# Side-chain changes in a minibinder against a bacterial heme-binding protein

The site on this bacterial heme-binding protein mixes hydrophobic, polar and charged side chains across strands, loops and a helix. A binder must cover the greasy surface without stranding polar groups away from water. Here an 87-residue minibinder faces that problem in a ranked series of mutants. The structures are computed rather than measured, so every effect on binding is a prediction.

Target: MYRRTTRELPFASLSPELSQAISAHADSRQIVLSQPRVWVTHSENPPATGFFGKLFGSRANSADPDTEHDTVLVLHPTHVLVATSGAKRGTSVLSVPLMQASVTRGNSIAARLGGPMASDDGLTISGFPGEHGRPGTYFVGLGPEAASADCARAVEAAIVAVKNGP

Starting binder, the first lead: GPDYPFDLWIMLPRVLMRYEERNPPKPITPDSSPLDKQKDSVRKSATQLVLALKAGSIIGMDMAEKLQAQLEDFLKNAGFTMEDFLN

The two are predicted to dock like this:
Amino acid sequence: MYRRTTRELPFASLSPELSQAISAHADSRQIVLSQPRVWVTHSENPPATGFFGKLFGSRANSADPDTEHDTVLVLHPTHVLVATSGAKRGTSVLSVPLMQASVTRGNSIAARLGGPMASDDGLTISGFPGEHGRPGTYFVGLGPEAASADCARAVEAAIVAVKNGP
Amino acid sequence: GPDYPFDLWIMLPRVLMRYEERNPPKPITPDSSPLDKQKDSVRKSATQLVLALKAGSIIGMDMAEKLQAQLEDFLKNAGFTMEDFLN
Repeated sequence: MYRRTTRELPFASLSPELSQAISAHADSRQIVLSQPRVWVTHSENPPATGFFGKLFGSRANSADPDTEHDTVLVLHPTHVLVATSGAKRGTSVLSVPLMQASVTRGNSIAARLGGPMASDDGLTISGFPGEHGRPGTYFVGLGPEAASADCARAVEAAIVAVKNGP
Repeated sequence: GPDYPFDLWIMLPRVLMRYEERNPPKPITPDSSPLDKQKDSVRKSATQLVLALKAGSIIGMDMAEKLQAQLEDFLKNAGFTMEDFLN
């Protein structure tokens, strides 16, 4: 399964590629990033277990072209932004207004399915722009650190705050 | 509300899990029934969507609706509805 490590850090600590991509996206949406809270998750897609997996270089998640990637969650008072970066996938940024978002912790069907689908903690966020202008869902993988629980609580609280109004 | 995309993503895995609690999955063979093969196809579709999602792909609402239709059709053929496994 993925090995994930999550930490909270200042926006200024992001790599130039990530900070520039996130800032460009925010600017195009008139989102003013003024010291937002930021979590970075590093994810490793390890070789599949067993002799043949190691010999032939297959990976635990065969749908992912990268051996590792970074996912950045940026929490603004009215929006959540998610960026991903990997050698083959490149860098992309998405955002959704918290008013239109919903989240849940974890992925129960992944645990049920077993194998490479075994436990993988994170946030399932809905409300993103999907294909053909329809809403979509995105899973933000999180590591086992205390920072991951902080991230989940902060996002949930921000959604509640926006939807309950001033 | 019933139209939330997130609720659909939670409802679909819950329904499949509860069906499989009552009807434990068996390995698929060429002699498996058409119904068992249909359920296996639903499980494989769900697996591929979850793998793509975990790799950092957006799963669109139409992908969720397709999986829902596959699951509903399977359940109908098995003599159930989605509601039988909600809650």

Mutant 1. L51A and E65D shorten two binder side chains. Leu51 rests against target Asn61 and Met117, and Glu65 forms a salt bridge with target Arg134. The mutant is predicted to bind less strongly than the current lead. No reliable binding mode emerges; lost packing, a strained salt bridge or both may be responsible.

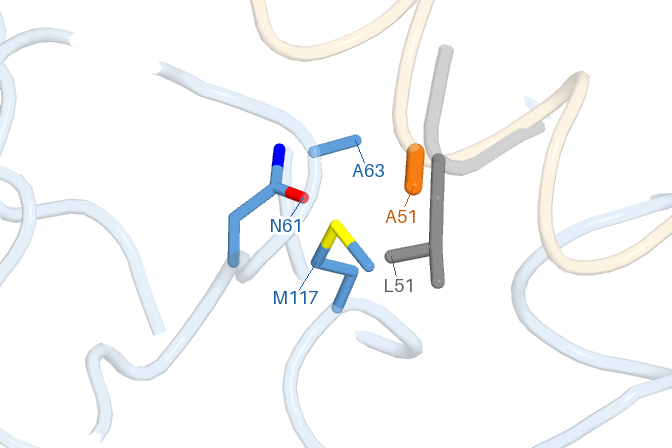
L51A beside target Asn61, Ala63 and Met117, with the old side chain gray, the new one orange and target residues blue. Here and below, any dashes link polar atoms that lie close in one sampled model; some don't hold up in repeat predictions, and the text doesn't count them.

Mutant 2. E21M changes a residue with no consistent target contact, and A52V enlarges one that grazes target Ala63. The pair is a large predicted loss for binding. Its placement is uncertain, and the sparse original contacts do not explain the drop.

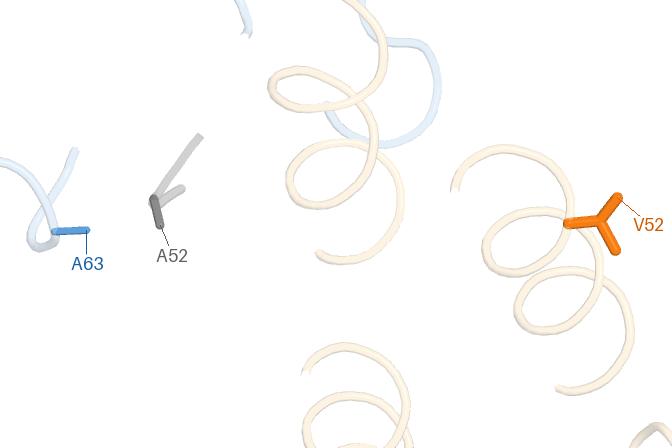
A52V near target Ala63, overlaid on the earlier design's pose.

Mutant 3. A55Y enlarges an alanine lying against target Asp64, while I58E charges a position touching target Leu94, Gly136 and Tyr138. This mutant is expected to bind the target far worse. Its contacts cannot be assigned, but crowding by the ring or burial of a carboxylate could be costly.

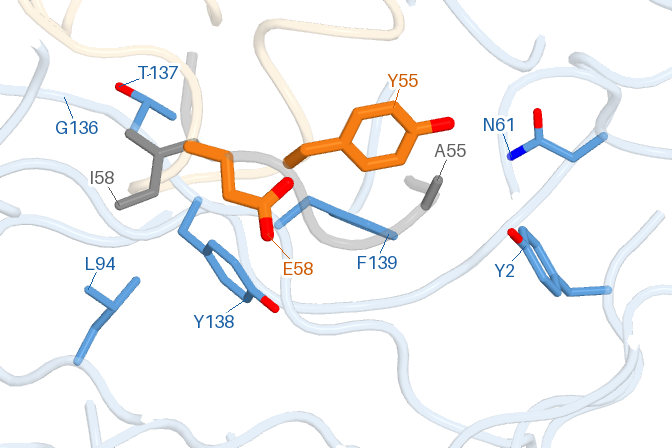
I58E and A55Y overlaid on the earlier pose, near target Tyr2, Asn61, Leu94 and Tyr138.

Mutant 4. W9I removes an indole that hydrogen-bonds to target Thr137, and L51F puts a ring where leucine meets target Asn61 and Met117. Together they leave the predicted hold much looser. With no dependable arrangement to inspect, the missing indole and the added bulk both remain suspects.

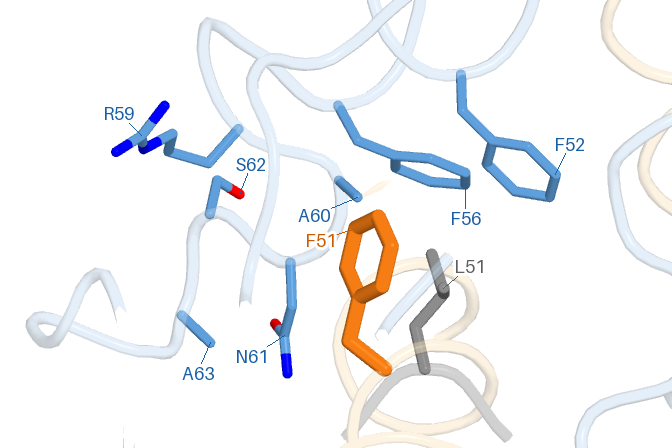
L51F near target Phe52, Phe56 and Asn61.

Mutant 5. G56F and G60W replace binder loop glycines, the first skimming target Tyr138 and the second target Pro135 and Gly136. The mutant is predicted to bind far less strongly and has no clear docking position. The loop may lack room for rings, or may need backbone angles that favor glycine.

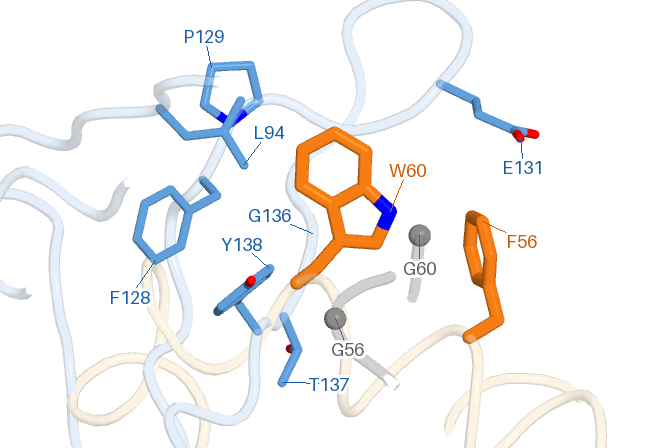
G60W and G56F overlaid on the earlier pose, near target Phe128, Gly136 and Tyr138.

Mutant 6. P5L replaces a proline that brushes target Ser126, and I58L moves a side-chain branch beside target Leu94, Gly136 and Tyr138. The combination is a large computed loss for binding. Its geometry is unresolved, and neither change can be blamed separately.

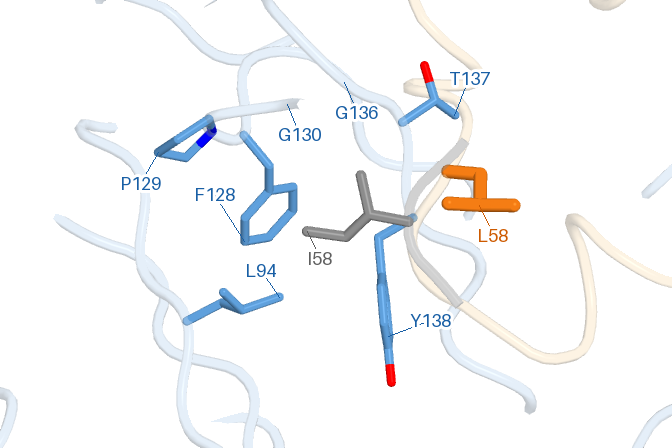
I58L overlaid on the earlier pose, among target Leu94, Phe128 and Tyr138.

Mutant 7. T47R adds charge at a position without a steady partner, and I59S shrinks a residue whose backbone hydrogen-bonds to that of target Thr137. The mutant is expected to bind the target far worse, and cannot be placed reliably. Serine can make the same backbone bond, so poorer loop support or the new arginine may be the cause.

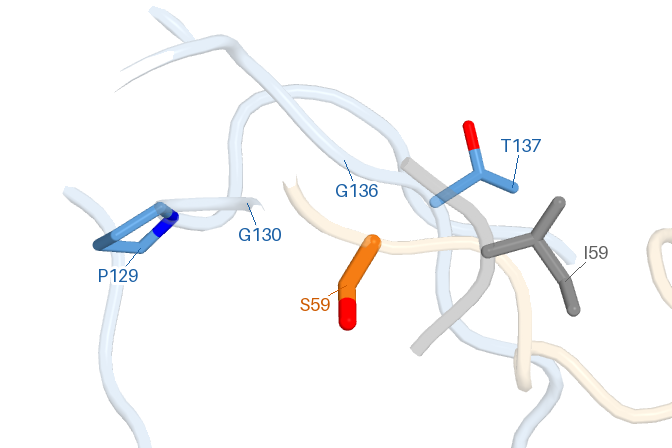
I59S overlaid on the earlier pose, beside target Gly136 and Thr137.

Mutant 8. V50Y, L51N and S57L come together. Val50 touches target Ala110, Leu51 meets target Asn61 and Met117, and Ser57 grazes target Thr137 and Tyr138. The changes leave the predicted hold about as it was, and the current lead stays. Tyr50 reaches target Ile109 and Leu113, while Asn51 keeps the backbone hydrogen bond to Asn61 but loses Met117. Leu57 remains marginal, and binder Ile58 loses target Tyr138. Gains and losses may cancel.

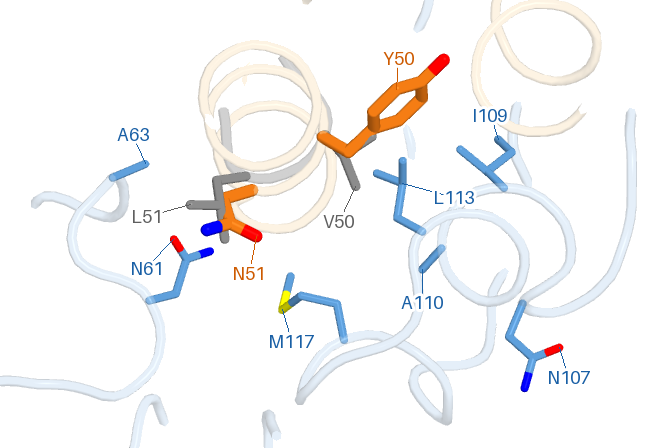
L51N and V50Y near target Asn61, Ile109, Leu113 and Met117.

Mutant 9. F6E and P13I alter the binder's first helix, where Phe6 lies against target Ser126 and Pro13 against target Ile109. The mutant is predicted to bind more strongly and becomes the current lead. Glu6 now meets target Thr124, and Ile13 meets target Leu113. Binder Lys54 gains a hydrogen bond to target Asn107, although binder Met61 loses its backbone bond to target Pro135. Glutamate may suit the polar strand surface, and removing proline may regularize the helix.

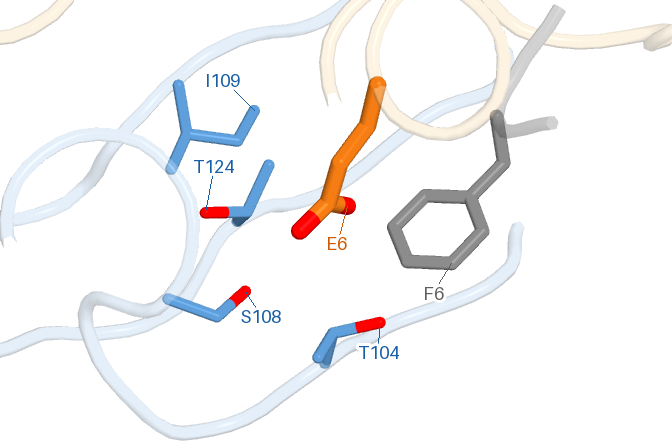
F6E near target Thr104, Ile109 and Thr124, with the old binder overlaid on the new pose.

Mutant 10. I13R, L51R and K54L redistribute charge. Ile13 touches target Leu113, Leu51 touches target Asn61, and Lys54 bonds to target Asn107 and forms a salt bridge with target Asp120. The set is a large predicted loss for binding. No trustworthy complex results, but leucine cannot replace lysine's polar bonds, and arginine may fit poorly against Leu113.

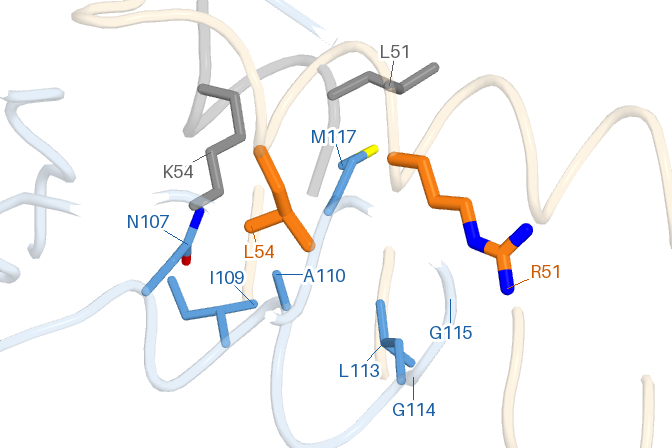
K54L and L51R with target Asn107, Leu113 and Met117.

Mutant 11. W9L, I58M and E65Y span the interface. Trp9 now rests on target Ile109, Ile58 touches target Leu94 and Gly136, and Glu65 pairs with target Arg134. The mutant is expected to bind the target better, and all three changes carry forward. Leu9 has no consistent contact, Met58 also reaches target Phe128, and Tyr65 lies against Arg134. Binder Tyr4 gains packing with target Ser102 and Gly127, and binder Glu6 a backbone hydrogen bond with target Thr137. Fuller coverage of the strands may outweigh the lost salt bridge.

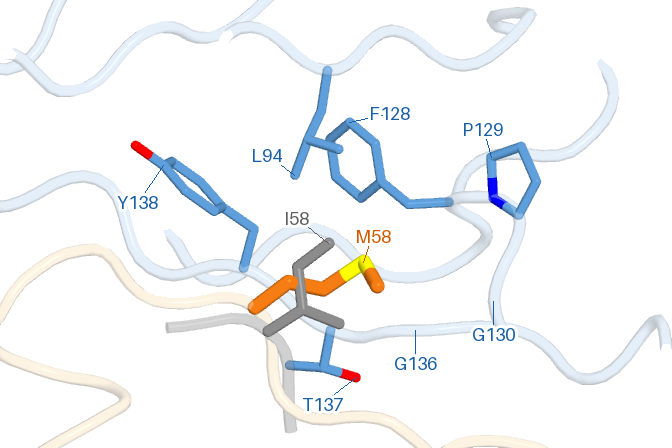
I58M among target Leu94, Phe128 and Gly136.

Mutant 12. I59V trims the backbone partner of target Thr137, and M61V shortens a side chain resting on target Arg134. They leave the modelled hold looser than the current lead's. Both contacts survive, but binder Tyr4 loses target Gly127 and binder Glu6 loses its backbone bond with Thr137. The smaller side chains may shift how the binder sits.

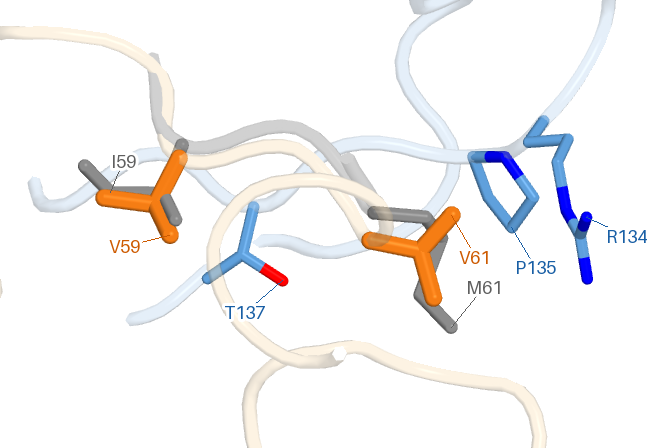
M61V and I59V beside target Arg134, Pro135 and Thr137.

Mutant 13. M58L changes the residue touching target Leu94, Phe128 and Gly136, and Y65E replaces the ring against target Arg134. The mutant is predicted to bind more strongly and becomes the current lead. Leu58 keeps those neighbors and adds target Thr137 and Tyr138, while Glu65 restores the salt bridge. Either could supply the gain. Leu58 also appears in mutant 6, which suggests that the loss there reflects P5L or the different surrounding sequence.

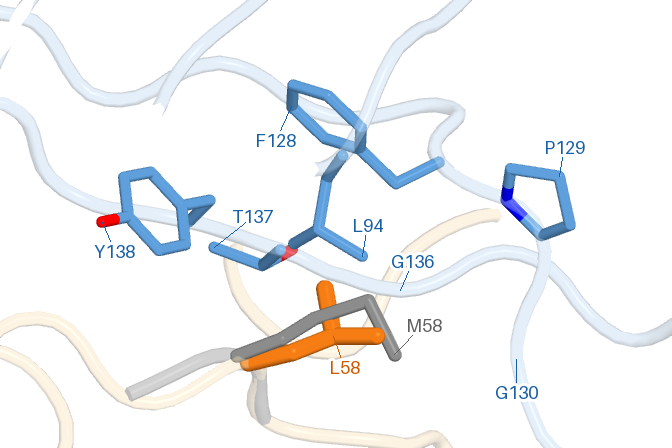
M58L among target Leu94, Phe128, Thr137 and Tyr138.

Mutant 14. Y4N removes a ring touching target Ser102, Ser126 and Pro135, while A46I and V50Y enlarge residues against target Leu113. The trio is a predicted loss for binding. Asn4 only grazes Ser126, Ile46 has no steady partner, and Tyr50 turns to target Met117. Binder Glu6 trades its backbone bond with target Thr137 for a hydrogen bond to target Thr124. Lost packing at either patch could explain the result.

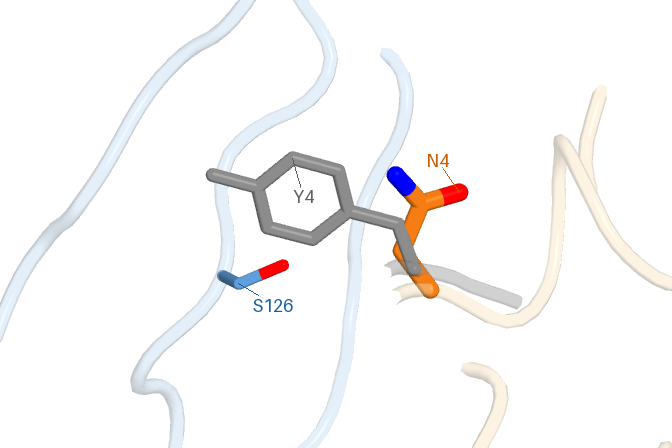
Y4N beside target Ser126, with the old binder overlaid on the new pose.

Mutant 15. Y4T replaces the same ring, and E6D shortens a glutamate that hydrogen-bonds to target Thr104 and touches target Ile109, Thr124 and Thr137. The mutant is expected to bind about equally well, so the current lead stays. Thr4 retains target Ser126, and Asp6 retains Thr124 and Thr137, including the backbone bond. The ring and the Thr104 bond therefore appear dispensable here.

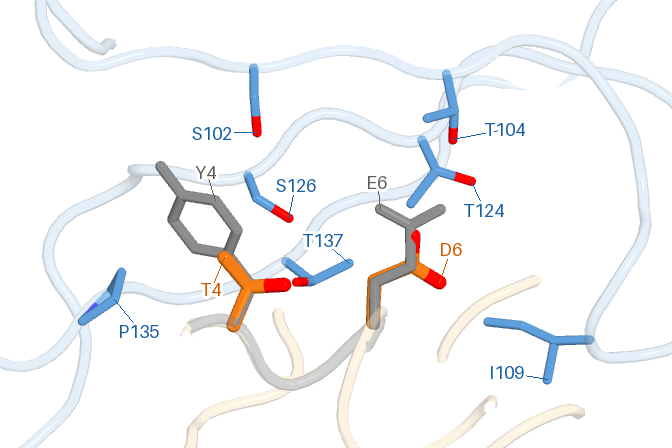
E6D and Y4T near target Thr104, Thr124, Ser126 and Thr137.

The best design is mutant 13, predicted to bind far better than the start. It carries F6E, W9L, P13I and I58L, with Glu65 restored.

Final binder: GPDYPEDLLIMLIRVLMRYEERNPPKPITPDSSPLDKQKDSVRKSATQLVLALKAGSLIGMDMAEKLQAQLEDFLKNAGFTMEDFLN

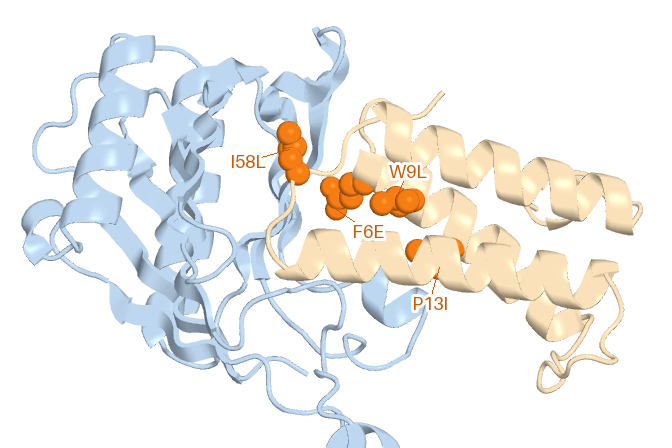
The final complex, with the target pale blue, the binder pale orange and side chains that differ from the start as orange spheres.

For this target, the predictions favor an aliphatic side chain at binder position 58, against target Leu94, Phe128 and Tyr138. They favor keeping the surrounding loop's Gly56, Ile59 and Gly60, with the backbone bond to target Thr137. Binder Ile13, Ala46 and Val50 provide nonpolar cover for target Leu113. The favored polar anchors are an acidic residue at position 6 near target Thr124, Lys54 for target Asp120, and Glu65 for target Arg134, although tyrosine is tolerated at 65. Positions 4 and 51 can accept small polar residues in some combinations. The predictions argue against charge at 13 or 58, rings at 55, 56 or 60, trimming Ile59 and removing Lys54, though each of these changes is tested only alongside others.